# Substitutions in a nanobody against an Algoriphagus DUF3253 protein

The target is a DUF3253 domain-containing protein from Algoriphagus, or possibly one domain of it.

Target sequence: MDILETAILEMCRKYQAKSFPPSEVVQSMYPVDWKYFTEEVNQKAWELYQKGVVCLTQDGKAVDKNHFPKAEFLIYKPKDSKK

Starting nanobody, numbered sequentially along the chain: QVQLVESGGGLVQPGGSLRLSCAASGSDSILYDMGWYRQAPGKQRELVAHILSRGSIVYADSVKGRFTISRDNAKNTVYLQMNSLKPEDTAVYYCNERLYELDDDDGRLTPLKESWGQGTQVTVSS

Predicted structure:
């Protein structure tokens, strides 16, 4: 698991099913340089979404799994759905 | 103690090539990013290229397609192959490494330290 995937999942744990933007992940890791990492963290979030590890939303709706989003999206990880 | 050592700088004509290398003196962490920044006189330091553990790579837009970063894990060494060099690439190039630790009980990614090399001069001039 690469460090960006680790950082996304760590932030999911911090937010406990609340949503956050991918930029917050890289802003936490790279306070000065985070913009250089934006495209890569978006791609990693998309990959995790394809694997069913996280959920992605735009305007409160699930992102279409067949089309990589061109606009900003949010990440969240649901709490264990089988309480 | 981690100590970064750069080499490979020098004077080259426009359109030429150089290869920088950076050897770290050792760390057991598998959570790292490592790469290169550069600073021209009177300018702020800027990111050039970074390789993240397990293979993600980030380039500045100004060097995409011309520079290639790679890592030899057996030697704990990162290389920057610089092709099609331009006068605006003239700068001191610094190796940089950031180490992280995953706290296994709460899953937190914890920063450990950031290290810099001494810098190697790259000059692109006719």
């Amino acid at each position: 698991m690469d460090i960006l995937e680790t950082a996304i999942l760590e932030m999911c744990r911090k937010y406990q099913a609340k949503s956050f933007p991918p930029s917050e992940v890289v802003q936490s890791m790279y306070p000065v340089d985070w913009k250089y990492f934006t495209e890569e963290v978006n791609q990693k979030a998309w990959e995790l979404y394809q694997k069913g590890v996280v959920c992605l939303t735009q305007d409160g709706k699930a992102v279409d799994k067949n089309h990589f989003p061109k606009a900003e999206f949010l990440i969240y990880k649901p709490k264990d759905s089988k309480k | 103690q981690v100590q970064l050592v750069e080499s490979g700088g020098g004077l080259v004509q426009p359109g030429g090539s150089l290869r920088l290398s950076c050897a770290a003196s050792g760390s057991d962490s598998i959570l790292y990013d490592m790469g290169w920044y550069r600073q021209a006189p009177g300018k702020q330091r800027e990111l050039v290229a970074h390789i993240l553990s397990r293979g993600s790579i980030v380039y500045a837009d100004s060097v995409k397609g011309r520079f290639t970063i790679s890592r030899d894990n057996a030697k704990n060494t990162v290389y920057l192959q610089m092709n099609s060099l331009k006068p605006e690439d003239t700068a001191v190039y610094y190796c940089n490494e950031r180490l992280y630790e995953l706290d296994d009980d709460d899953g937190r990614l914890t920063p450990l330290k950031e290290s810099w090399g001494q810098g190697t001069q790259v000059t692109v001039s006719s």

Every structure and effect described here is predicted, and none has been measured.

## Trial 1: S53->G/S56->N

In CDR2, S53 grazes target D2 and I3, while S56 hydrogen-bonds to target D2 and E40. The pair is not predicted to move binding, so the starting design stays. N56 keeps a hydrogen bond to E40 and rests against D2, suggesting that another small, neutral polar group can serve between these acids.

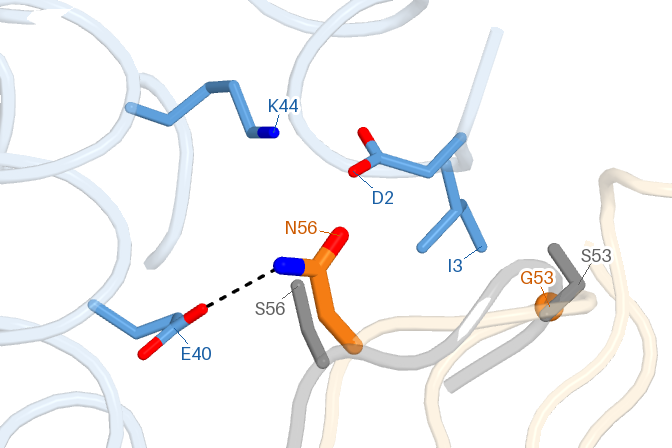
S56->N and S53->G near target D2, I3 and E40, with old side chains gray, new ones orange and target residues blue. Here and below, any dashes link polar atoms that lie close in one sampled model; the description keeps to bonds found in a majority of the models.

## Trial 2: L31->R/R54->M

L31 in CDR1 lies against target I3, and R54 in CDR2 against target M1 and D2. Once both substitutions are in, predicted affinity is far lower, and they are dropped. No reliable complex emerges, so contacts cannot explain the loss, although a charged arginine is plausibly a poor partner for I3.

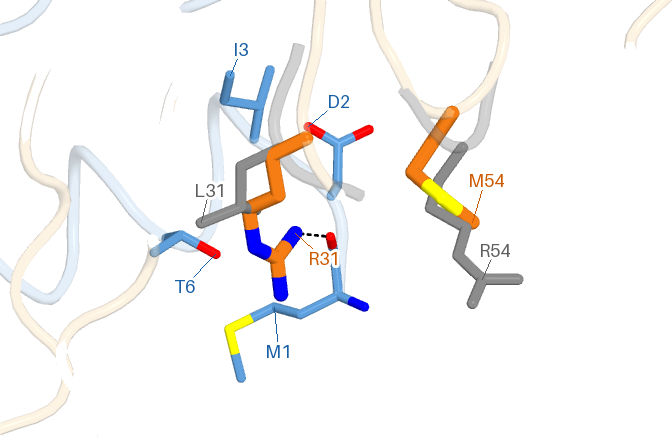
R54->M and L31->R with target M1, D2, I3 and T6.

## Trial 3: Y100->F/D104->E

In CDR3, Y100 contacts target I3 and M29 and hydrogen-bonds to the M29 backbone; D104 has no lasting contact. The modelled interaction benefits, making this the best design so far. F100 gives up the hydrogen bond but adds target Y30, and binder L109 gains a backbone hydrogen bond to target S28. E104 makes no stable contact here, so a better nonpolar fit at 100 is the likelier cause, though it is not tested alone.

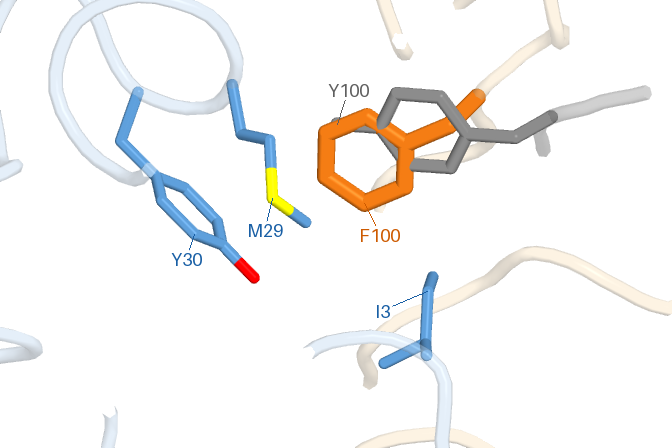
Y100->F among target I3, M29 and Y30.

## Trial 4: D33->S/R54->S/I57->T/R98->K

Binder D33 hydrogen-bonds to target Y30, and R98 in CDR3 touches Y30 while forming a salt bridge with target D33. R54 meets target M1 and D2, and I57 skims target E40. This set is predicted to be indistinguishable from the best design so far and is not kept. S33 preserves the hydrogen bond, K98 keeps Y30 without the salt bridge, and S54 keeps only D2. Neither arginine appears essential.

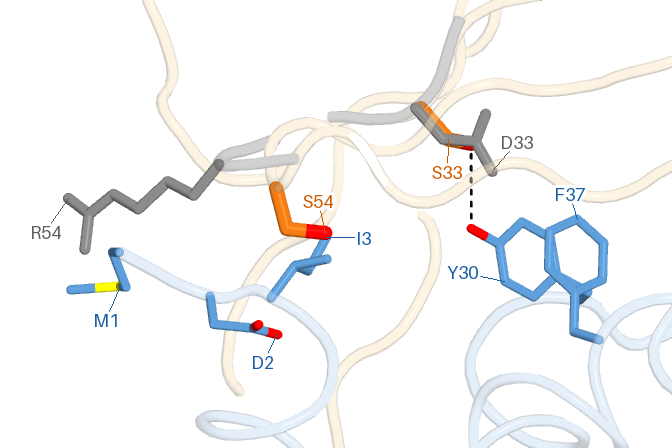
R54->S and D33->S near target M1, D2 and Y30.

## Trial 5: G107->S/R108->L

G107 in CDR3 brushes target E10 and M11, and R108 sits near the like charge of target K14. The variant shows unchanged predicted binding and is set aside. Both new residues touch K14, but binder L109 loses its backbone hydrogen bond to target S28, which may offset any relief from charge repulsion.

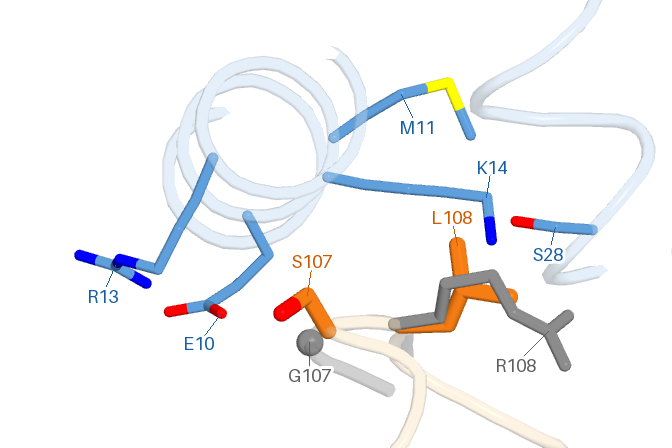
R108->L and G107->S near target E10, M11, K14 and S28.

## Trial 6: G55->L/S56->D

G55 lies at the edge of target D2, and S56 hydrogen-bonds to target D2 and E40. The pair is a predicted loss for binding and is discarded. L55 finds no lasting partner. D56 forms a salt bridge with target K44 but puts a negative charge beside D2 and E40, and that repulsion probably outweighs the new pairing.

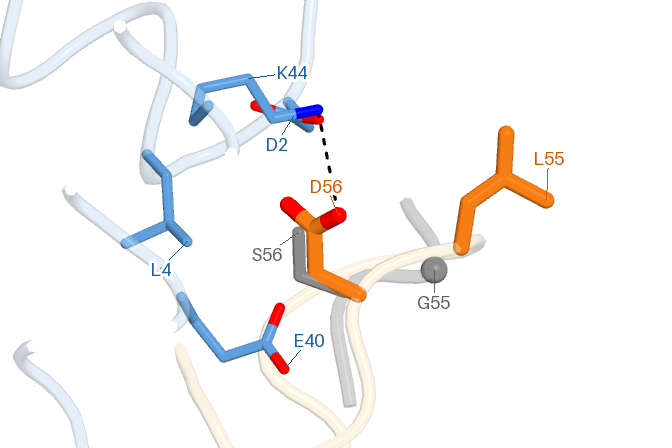
S56->D and G55->L near target D2, L4, E40 and K44.

## Trial 7: L102->G/L109->R

In CDR3, L102 rests on target E10, while L109 covers target I3, A7 and M29 and hydrogen-bonds to S28 through its backbone. These substitutions are predicted to impair binding severely and are not kept. The nanobody shifts, G102 loses contact, and R109 lies against target T6 and E10 instead. Removing both leucines probably strips away much of the loop's hydrophobic anchoring.

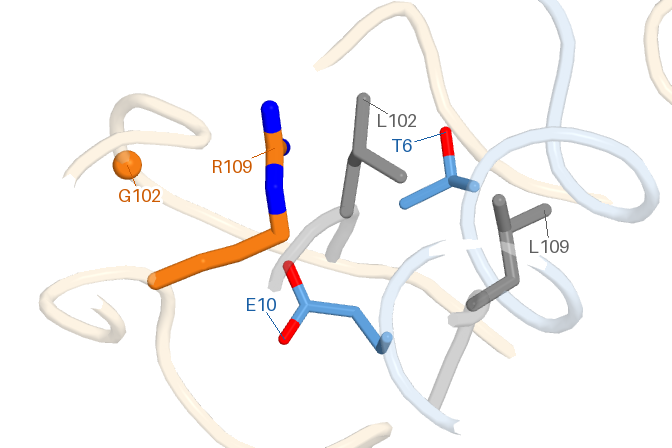
L109->R and L102->G near target T6 and E10, with the old binder laid onto the new pose.

## Trial 8: L31->F/G107->P/T110->V/P111->A

L31 contacts target I3, and G107 brushes target E10 and M11. Further along CDR3, T110 grazes target S28 and P111 rests on target M29. With all four substitutions, predicted affinity is higher, and this becomes the best design so far. F31 reaches target T6 as well as I3, P107 lies against target R13 and K14, and V110 and A111 touch only lightly. Broader coverage of the target helix may explain the gain, but no single substitution can be credited.

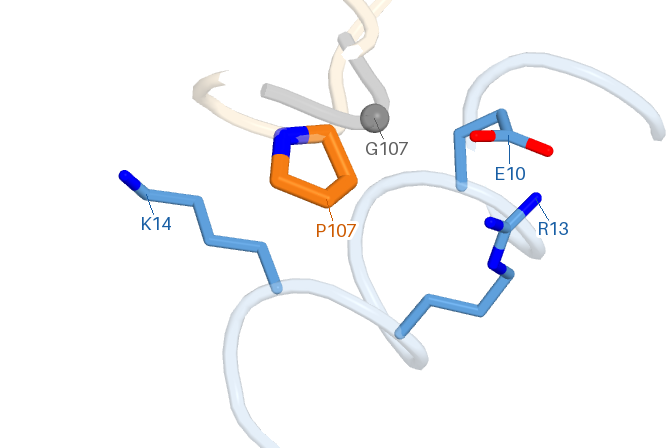
G107->P beside target E10, R13 and K14.

## Trial 9: Y32->D/S53->D/I57->M/L102->D

Y32 grazes target I3, S53 grazes target D2 and I3, I57 skims target E40, and L102 rests on target E10. The modelled interaction suffers badly, and the set is dropped. D102 forms salt bridges with target R13 and K14 but sits close to E10, while D53 approaches D2. Binder F31 also loses target I3 and T6. Charge repulsion and lost nonpolar contact probably cost more than the salt bridges return.

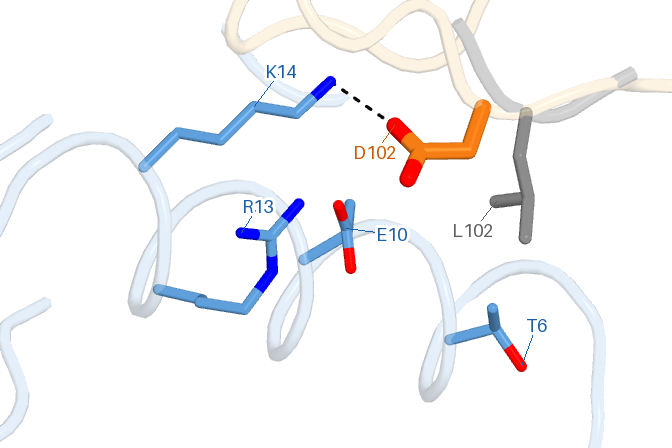
L102->D among target T6, E10, R13 and K14.

## Trial 10: S56->H/F100->Y

S56 hydrogen-bonds to target D2 through both backbone and side chain and touches E40; F100 contacts target I3, M29 and Y30. The variant is predicted to bind far more loosely than the best design so far and is not kept. H56 retains a hydrogen bond to D2 but leaves E40 for target L4, while Y100 again trades Y30 for the M29 backbone bond. This fits a preference for a compact residue at 56 and phenylalanine at 100, without separating the two.

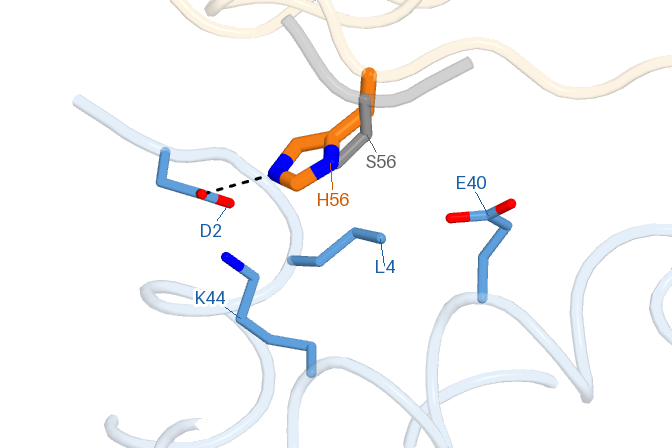
S56->H near target D2, L4, E40 and K44.

## Trial 11: D33->L/I57->R

Binder D33 hydrogen-bonds to target Y30, and I57 skims target E40. The variant shows reduced predicted binding and is set aside. L33 turns to target I3, leaving binder H50 to bond with Y30, while R57 still only skims E40. Since serine kept the Y30 bond in trial 4, leucine's lack of a polar group may be the cost.

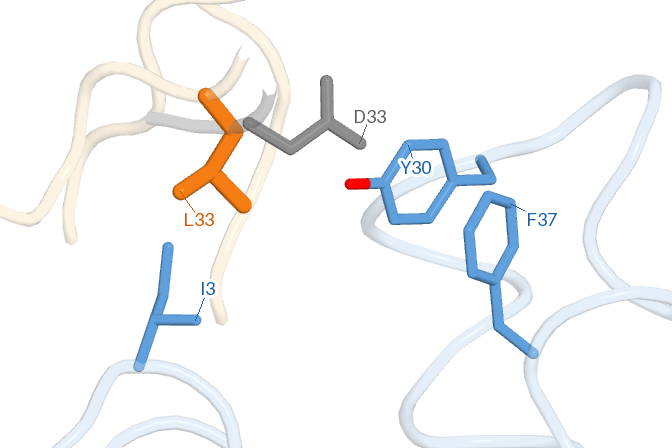
D33->L near target I3, Y30 and F37.

## Trial 12: F31->Y/Y32->V/R54->K/R98->D

F31 covers target I3 and T6, Y32 grazes I3, and R54 meets target M1 and D2. R98 touches target Y30 and pairs with target D33. The set is a predicted loss for binding and is discarded. Y31, V32 and K54 keep their predecessors' contacts, but D98 loses the salt bridge and hardly reaches Y30. Lysine also lacked that bridge in trial 4, so the shorter reach or reversed charge is the likelier problem.

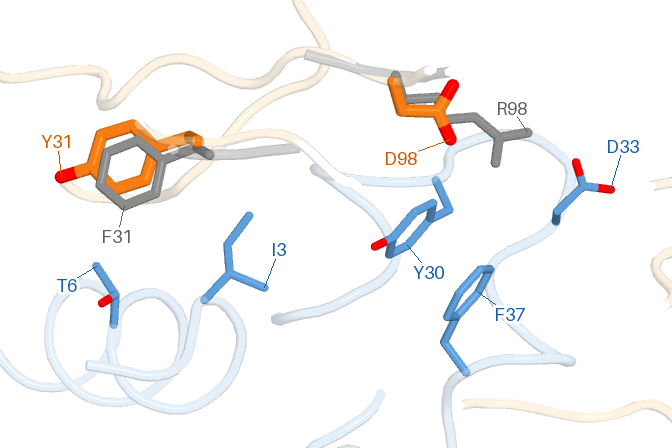
F31->Y and R98->D with target I3, T6, Y30 and D33.

## Trial 13: D33->T/S53->T/R98->S/A111->I

Binder D33 and R98 both engage target Y30, with R98 also pairing with target D33. S53 grazes target D2 and I3, and A111 grazes target S28 and M29. These substitutions are predicted to impair binding severely and are dropped. The complex cannot be modelled reliably, so the cause is open; weakened contact with Y30 is one possibility.

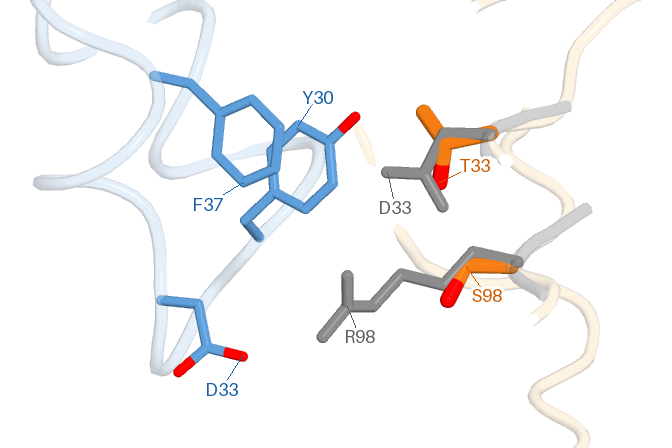
D33->T and R98->S near target Y30, D33 and F37, with the variant laid onto the earlier design's pose.

## Trial 14: F31->V/Y32->M

F31 covers target I3 and T6, and Y32 lightly touches I3. With this pair in place, predicted affinity is far lower, and it is not kept. Neither new residue holds a contact, the nanobody shifts, and framework Y37 loses its hydrogen bond to target D33. Valine may be too short to reach I3 as leucine and the aromatic residues do, though M32 could contribute.

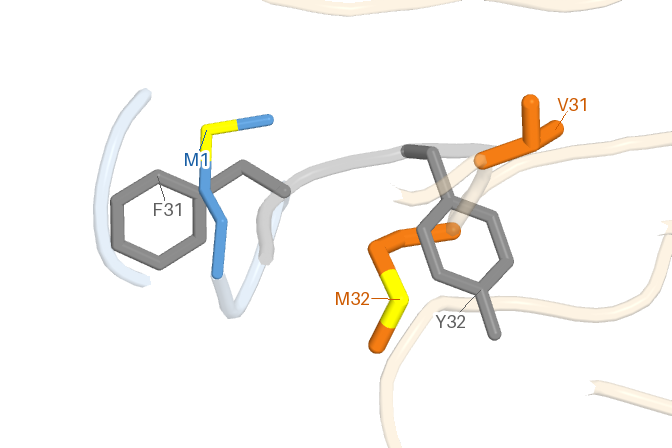
F31->V and Y32->M with target M1, the old binder laid onto the new pose.

## Trial 15: R98->K/L102->I

R98 touches target Y30 and pairs with target D33, while L102 rests on target E10. The modelled interaction benefits, and this becomes the best design so far. K98 keeps Y30 without the salt bridge, I102 keeps E10, and binder V58 regains contact with target Y36. These small differences do not clearly explain the gain or show which substitution supplies it.

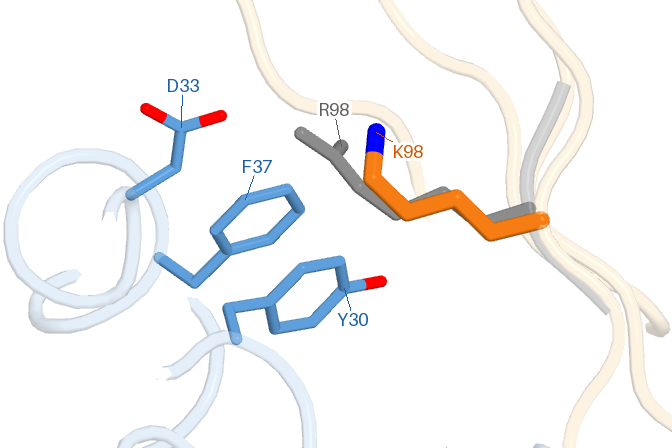
R98->K beside target Y30, D33 and F37.

## Trial 16: S53->D/I102->T/R108->P/L109->F

S53 now shares a backbone hydrogen bond with target I3, and I102 rests on target E10. R108 and the L109 backbone hydrogen-bond to target S28, with L109 also covering target I3, A7 and M29. The variant is predicted to bind far more loosely than the best design so far and is dropped. P108 adds contacts with target A7, M11 and M29, and F109 adds target T6, but the hydrogen bonds to S28 and I3 disappear. The extra nonpolar contact apparently cannot compensate.

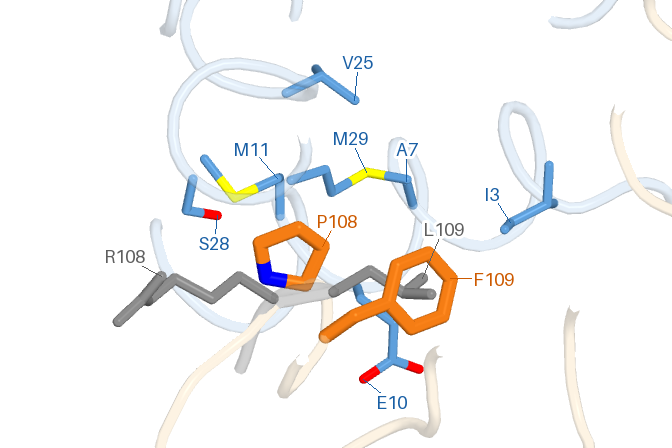
L109->F and R108->P near target I3, A7, M11, S28 and M29.

## Trial 17: Y32->L/L52->S/R54->H/G55->A

L52 in CDR2 lies against target I3 and L4, and R54 meets target M1 and D2. Y32 grazes I3, and G55 grazes D2. The variant shows greatly reduced predicted binding and is not kept. The nanobody shifts, H54 retains only D2, and the other new residues make no stable contact. Since serine at 54 also kept only D2 in the neutral trial 4, losing L52's hydrophobic contact is a likelier cause.

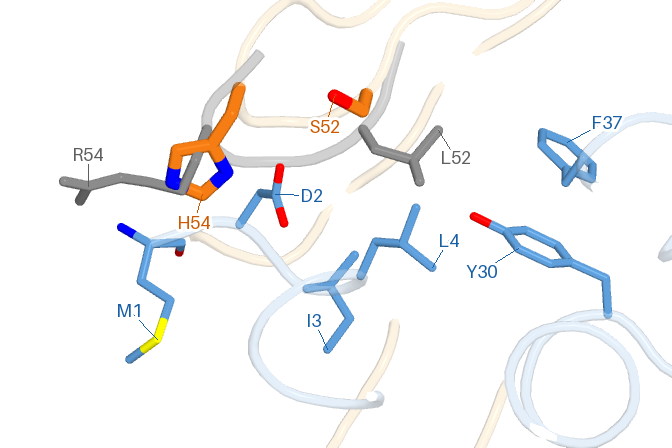
R54->H and L52->S near target M1, D2, I3 and L4.

## The final design and what the target favors

The best design overall comes from trial 15 and is predicted to bind far better than the start. It carries L31->F/R98->K/Y100->F/L102->I/D104->E/G107->P/T110->V/P111->A.

Final sequence: QVQLVESGGGLVQPGGSLRLSCAASGSDSIFYDMGWYRQAPGKQRELVAHILSRGSIVYADSVKGRFTISRDNAKNTVYLQMNSLKPEDTAVYYCNEKLFEIDEDDPRLVALKESWGQGTQVTVSS

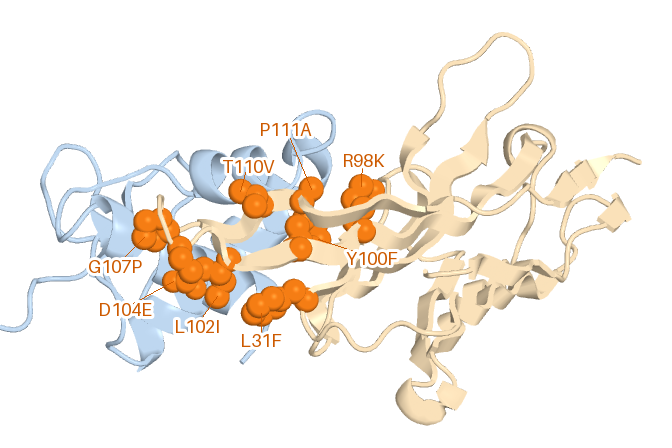
The whole final complex, with the target pale blue, the binder pale orange and side chains that differ from the start as orange spheres.

The predictions favor hydrophobic coverage of target I3 and nearby L4, A7 and M29, supplied by binder F31, L52, F100 and L109. Framework L47 and CDR2 V58 cover target Y36 and F37, though neither was varied. Target Y30 appears to want a hydrogen-bonding partner at binder position 33, aspartate or serine, and a long basic side chain at 98. Binder Y37 hydrogen-bonds to target D33.

Around this core, the models favor a small, neutral polar residue at 56 between target D2 and E40, a small residue at 53, and isoleucine or leucine at 102 against target E10. The final design also has hydrogen bonds from R108 and the L109 backbone to target S28, and salt bridges from binder K64, E104 and D106 to target E39, R13 and K14, respectively.

The predictions disfavor aspartate at 53, 56 or 102, beside the target's own acids, even where it gains a salt bridge. They also disfavor shrinking the hydrophobic residues around target I3 or replacing them with arginine. Every trial combines substitutions, so these preferences for individual positions remain inferences.